Client: What surface does this minibinder cover on its target, an HdeA/HdeB family protein from Paracoccus solventivorans?

The target is: MMRNLLFACLLAALGLWPALPAHAQAVNDYPTETRVEYALACMAVNGETPESLRRCSCAIDAIADVLPYDSYVQAETVLRMRQTTGERSAMFRGSPVMEALVAELHRAEAEAEILCF

The starting binder is: MSESERRLLRLGKKYTLKMFKMLFALYKIFKKMGYDVSDPKILMEIVKIQSDYEREARRKGAFSLFLRR

Backbone model:
Amino acid sequence: MMRNLLFACLLAALGLWPALPAHAQAVNDYPTETRVEYALACMAVNGETPESLRRCSCAIDAIADVLPYDSYVQAETVLRMRQTTGERSAMFRGSPVMEALVAELHRAEAEAEILCF
Amino acid sequence: MSESERRLLRLGKKYTLKMFKMLFALYKIFKKMGYDVSDPKILMEIVKIQSDYEREARRKGAFSLFLRR
């Protein structure tokens, strides 16, 4: 099957293997408290079982691999403010800036879902 | 650290280190939205937003405002 240019393309991709660690070195700069906080909320939804602990721990670390901590905190701040019942919750909806922050987190969460669940 | 960030720290100096995380996140969000974060009125509004959040979190339990899953 593979006796020509397709084989050469696969070898070229493998030759770039050392470069992947540089991208995989995306900062796991999430403090322990933040990672635990996420896992607890994740388990509250998915069940308080050893399996859920493993999957939720996988999920936050997968998020951390692609989303800088500063971006995570900003998106989570928007989401937390949206959960309040005061008049201020409305100011955290509809802004293109806030929607972009939340969308970035949702994309990271979607990747984590694929990898961990 | 910018002068605006130093002013924010002074305005929030009674906050715990944890509360500063959200305070600076609000600062960055407002800056991205185009607000003039060197304006003392904007900085005070950010502090008020944080204060209102902490009050509600204290009443409801902080975990209830964190749950999204």

Consultant: A mostly helical surface, mixing hydrophobic side chains with acidic residues and arginines. Every structure and outcome here is computed, with nothing measured in an assay.

Client: Each variant mutates the incumbent, the best binder so far. How would you describe the impact of A25I/L65T/F66H/R68H on binding?

Consultant: Strongly negative, the predictions say. Binder H66 abandons the phenylalanine's patch around target Y38 and A41 and hydrogen-bonds to target E109, while H68 loses the salt bridge to target E76. Binder I25 keeps alanine's neighbours, and no mutation can be blamed alone.

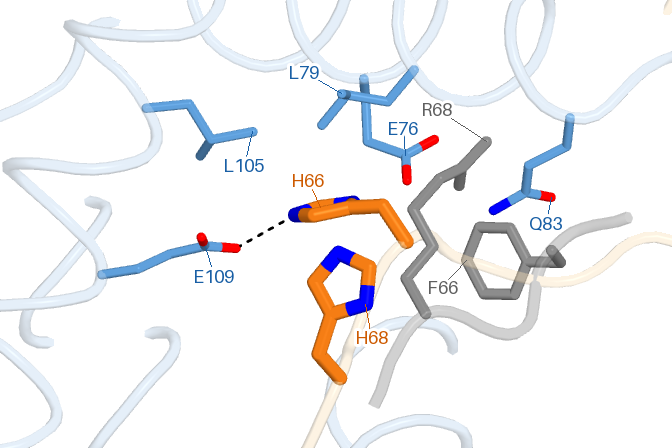
F66H/R68H near target E76, L79 and E109, with the old binder laid onto the new pose; old side chains are gray, new ones orange and target residues blue. Each close-up shows one of several predicted models, with close polar atoms joined by dashes; some don't hold up in repeat predictions, and the text doesn't count them.

Client: How would K21R/I29V/E45F/L65R change engagement with the target?

Consultant: It weakens predicted engagement. Binder R65 gains salt bridges to target E76 and E109 but approaches the target's like-charged R80. Binder F45 trades a salt bridge with target R88 for packing against M91, and binder V29 touches target V78 instead of T77. The new contacts apparently don't cover the costs.

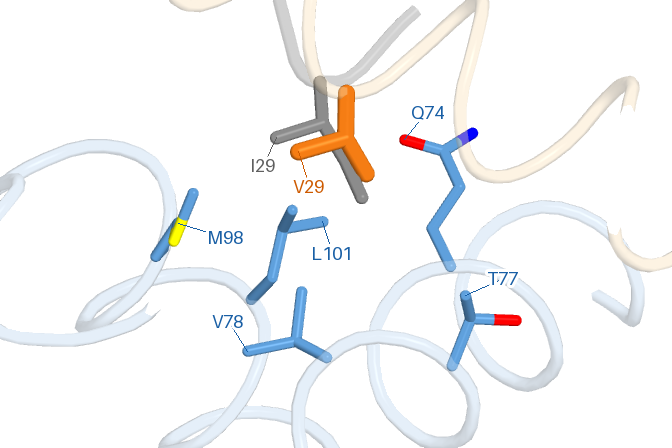
I29V among target Q74, T77, V78 and M98.

Client: Is L26Y an upgrade over the incumbent?

Consultant: No, it's a large predicted downgrade. Binder L26 nestles against target T77, M81 and F92, whereas tyrosine yields no reliable bound arrangement. Its larger, hydroxyl-tipped ring probably fits this mostly hydrophobic site poorly.

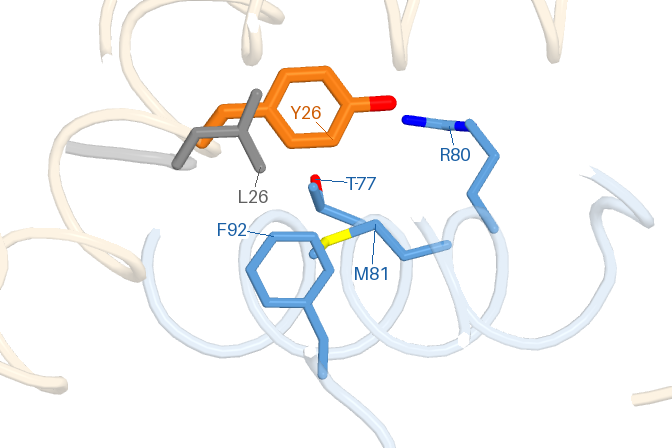
L26Y beside target T77, M81 and F92.

Client: Characterise the binding outcome of A25L/K28F/K32Y/R68E.

Consultant: Severely impaired binding is predicted, with no dependable placement. The mutations remove side chains that form salt bridges to target D70 and E76 and a hydrogen bond to Q74. Binder L25 may also crowd the target helix, but these effects can't be separated.

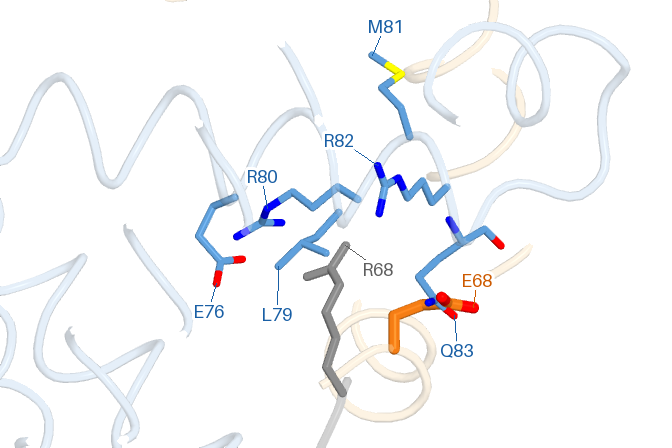
R68E near target E76, L79 and R80, with the variant laid onto the incumbent's pose.

Client: If we swap in L26V/I29V/F66Y/R69V, does the binder hold on any differently?

Consultant: Yes, it's expected to lose much of its hold, and where it sits becomes uncertain. Shortening binder L26 and I29 together may leave gaps against target M81, F92 and M98, though the tail mutations could contribute.

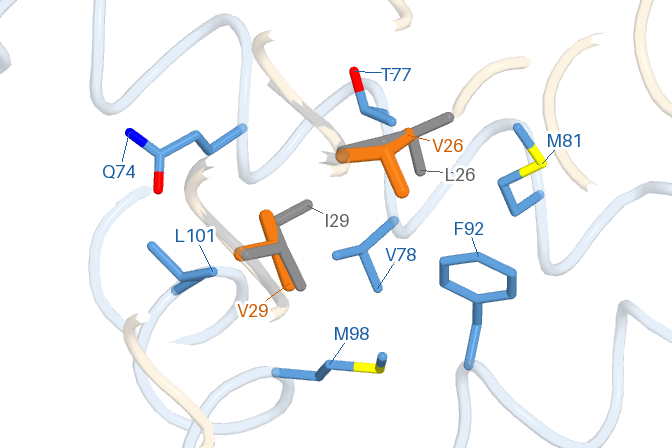
L26V/I29V near target M81, F92 and M98, with the variant laid onto the incumbent's pose.

Client: What impact does I29V/E56I have?

Consultant: A strongly negative one, by prediction. Binder I56 still touches target T84 but cannot make glutamate's hydrogen bonds to the side chain and backbone of target T85. Binder V29 again shifts from target T77 to V78. Either mutation could be responsible.

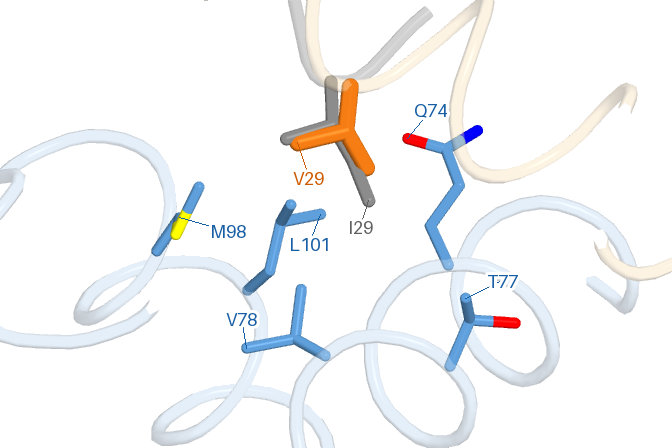
I29V beside target T77, V78 and M98.

Client: How would K18E/M33A/F66Y/R68G change engagement?

Consultant: It leaves modelled engagement about unchanged, so the incumbent stays. Salt bridges to target E33 and E76 disappear, and binder A33 falls short of target M98. Perhaps in compensation, binder Y66 hydrogen-bonds to target Y72, and the backbone of binder G68 to target Q83.

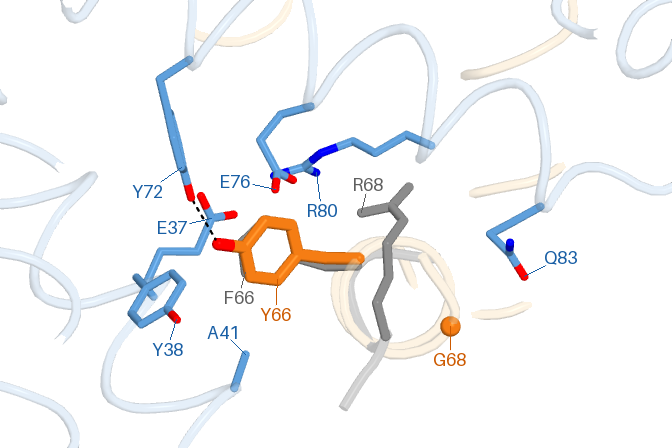
F66Y/R68G near target Y72, E76 and Q83.

Client: Is E56T/R68Q an upgrade?

Consultant: No, it's a steep computed downgrade. Binder T56 lacks the hydrogen bonds to target T85, possibly because it is too short. Binder Q68 exchanges the salt bridge with target E76 for contact with Q83. Neither mutation is isolated here.

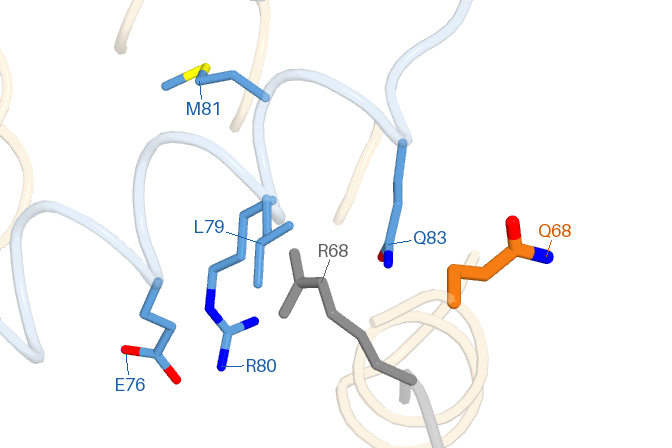
R68Q near target E76, R80 and Q83.

Client: Characterise the outcome of Q50M.

Consultant: Improved predicted binding, making this the incumbent. Binder Q50, on helix 3, has no persistent target contact, while methionine just brushes target M81. A nonpolar side chain plausibly suits that neighbourhood, although so light a touch hardly explains the gain. Binder I29 also shifts from target T77 to L101.

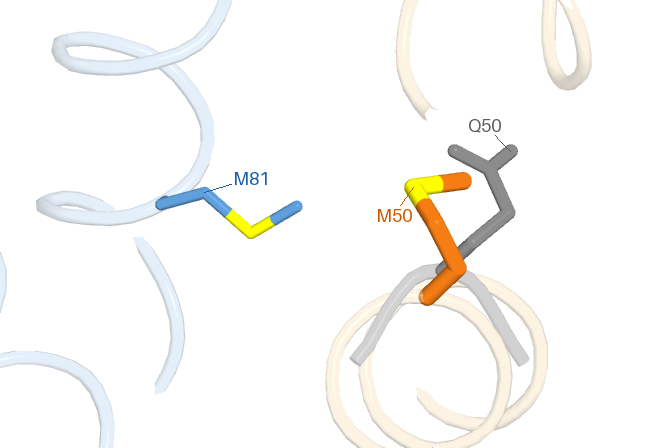
Q50M beside target M81.

Client: With M22Q/R68E swapped in, does it hold on differently?

Consultant: Yes, it's predicted to hold on better, and both mutations carry forward. Binder Q22 keeps target T77 but leaves R80. Binder E68 gives up target L79 for packing and a backbone hydrogen bond with Q83. Binder K21 also gains a hydrogen bond to target T34. The credit belongs to the pair.

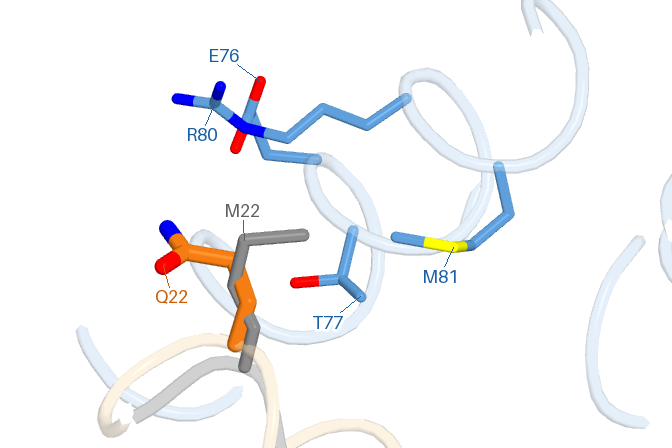
M22Q near target E76, T77 and R80.

Client: How would you describe the impact of K18R?

Consultant: Strongly negative in the prediction, despite the conserved charge. Binder K18 has no stable partner in the incumbent, and arginine only grazes target E33. Elsewhere, contacts with target T34, M81 and T84 vanish, suggesting an indirect disturbance of the interface.

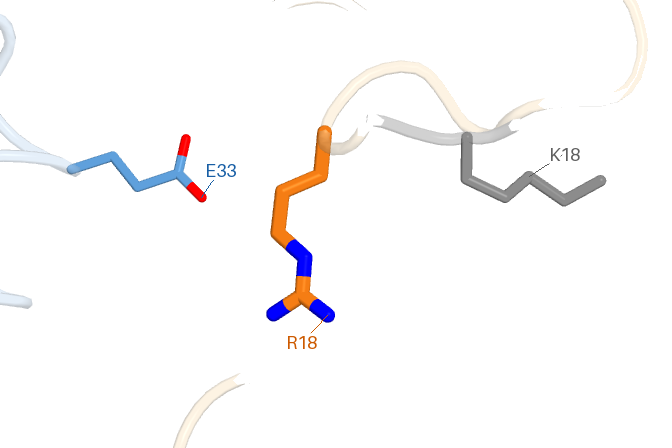
K18R near target E33, with the old binder laid onto the new pose.

Client: How would K21L/D52H/L67M/E68A change engagement?

Consultant: It weakens computed engagement. Binder L21 cannot keep the hydrogen bond to target T34, and H52 loses the salt bridge to target R88, though it bonds to the backbone of target T85. Binder positions 67 and 68 keep their contacts, so the polar losses seem likelier causes.

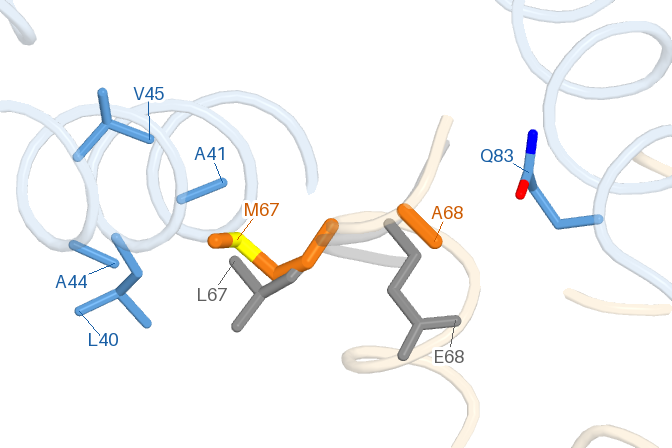
L67M/E68A near target A41, A44 and Q83.

Client: Is Q22L/K28M/I49K/F63L an upgrade?

Consultant: No, it's a major predicted downgrade, with no credible complex. Binder I49 lies against target R88, M91 and F92, so lysine would bring charge into a greasy patch beside an arginine. K28M also removes the salt bridge to target D70. Both are only suspects.

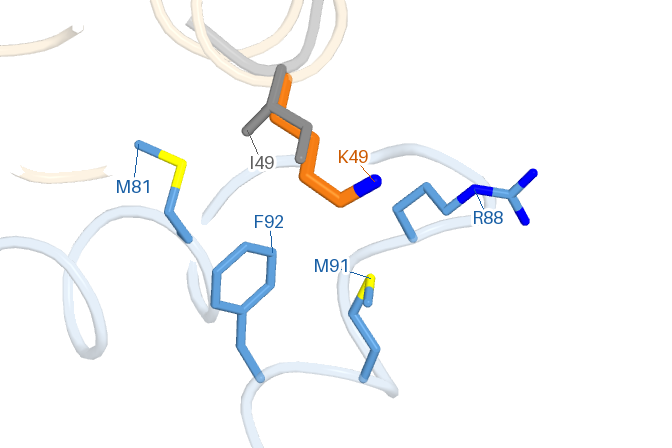
I49K among target M81, R88, M91 and F92.

Client: Characterise the outcome of Q22N/E45D/F66S/L67M.

Consultant: Improved binding is expected, and this becomes the incumbent. Binder N22 hydrogen-bonds to target E76 and T77, where glutamine merely rests against T77. Binder M67 reaches target C42, and binder K21 pairs with target E37. Together these may outweigh the lost salt bridge from binder position 45 to target R88 and the lost aromatic packing at position 66.

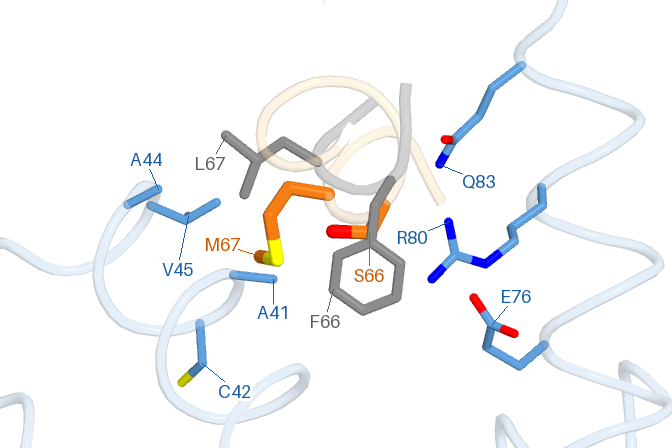
F66S/L67M near target A41, C42, R80 and Q83.

Client: If we swap in K21R/E56W/S66V/M67S, does the hold change?

Consultant: Not really; the prediction is much as before, and the incumbent stays. Binder R21 keeps the salt bridge to target E37 and adds a hydrogen bond to T34. Binder W56 trades bonds to target T85 for packing against Q83 and T84, while binder S67 leaves target A41 and C42. Gains and losses may cancel.

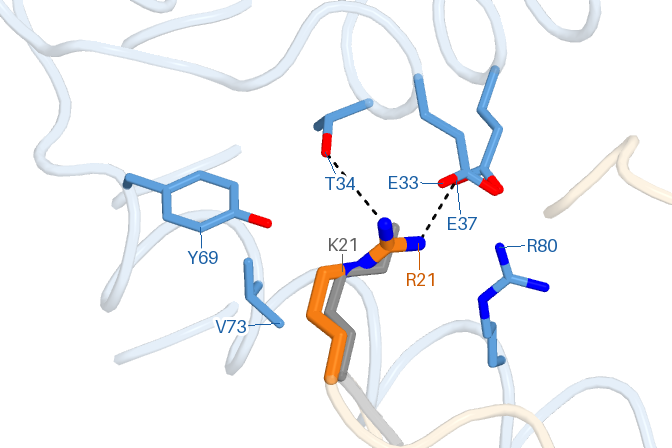
K21R near target T34, E37 and V73.

Client: What is the impact of L65F?

Consultant: Negligible, as modelled, so it isn't kept. Binder position 65 loses its backbone hydrogen bond to target Q83, and the ring only skims target E37 and A41, apparently burying too little to help.

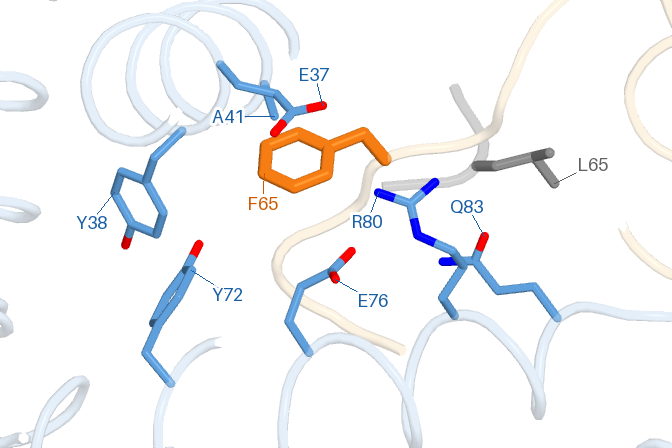
L65F near target E37, A41 and Q83.

Client: How would A25N change engagement?

Consultant: It greatly weakens predicted engagement, leaving no trustworthy placement. Binder A25 fits against target V73, Q74 and T77, probably with little room to spare. That agrees with the poor showing of variants carrying isoleucine or leucine there, although those include other mutations.

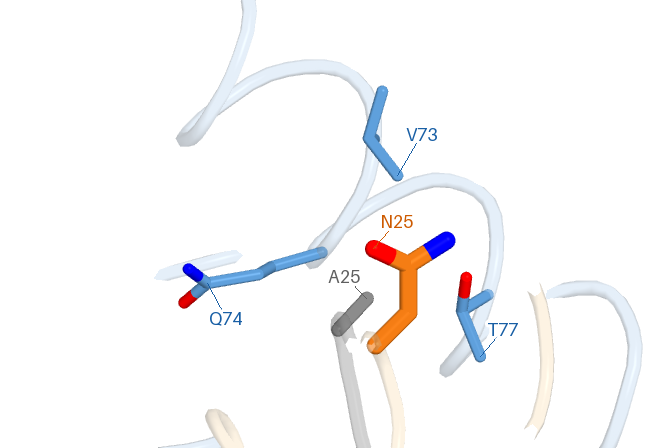
A25N against target V73, Q74 and T77.

Client: Which design is best overall?

Consultant: The one carrying M22N/E45D/Q50M/F66S/L67M/R68E, predicted to bind far better than the start, with a confidently modelled interface.

Its sequence is: MSESERRLLRLGKKYTLKMFKNLFALYKIFKKMGYDVSDPKILMDIVKIMSDYEREARRKGAFSLSMER

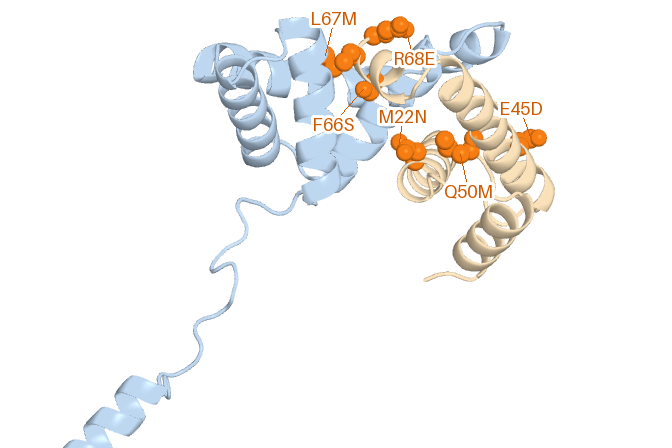
The whole final complex, with the target pale blue, the binder pale orange and side chains that differ from the start as orange spheres.

Client: What does this target want from a binder?

Consultant: The predictions favor a closely fitted hydrophobic centre. On the binder, that means small A25 against the target helix, and L26, I29, I49 and M50 over the target's M81, M91, F92 and M98. Single mutations support the choices at 25, 26 and 50; the rest lean on contacts and combined mutations.

Around that centre, they favor polar partners: binder N22 for target E76 and T77, positive K21 and K28 for target E37 and D70, negative D52 for target R88, and Y53 for target R80. Binder E56 hydrogen-bonds to target T85, though a variant with tryptophan there breaks even. The binder's tail accepts more varied chemistry.

They argue against enlarging binder A25, or putting tyrosine at 26 or arginine at 18. More tentatively, avoid valine at 29, lysine at 49, and isoleucine or threonine at 56.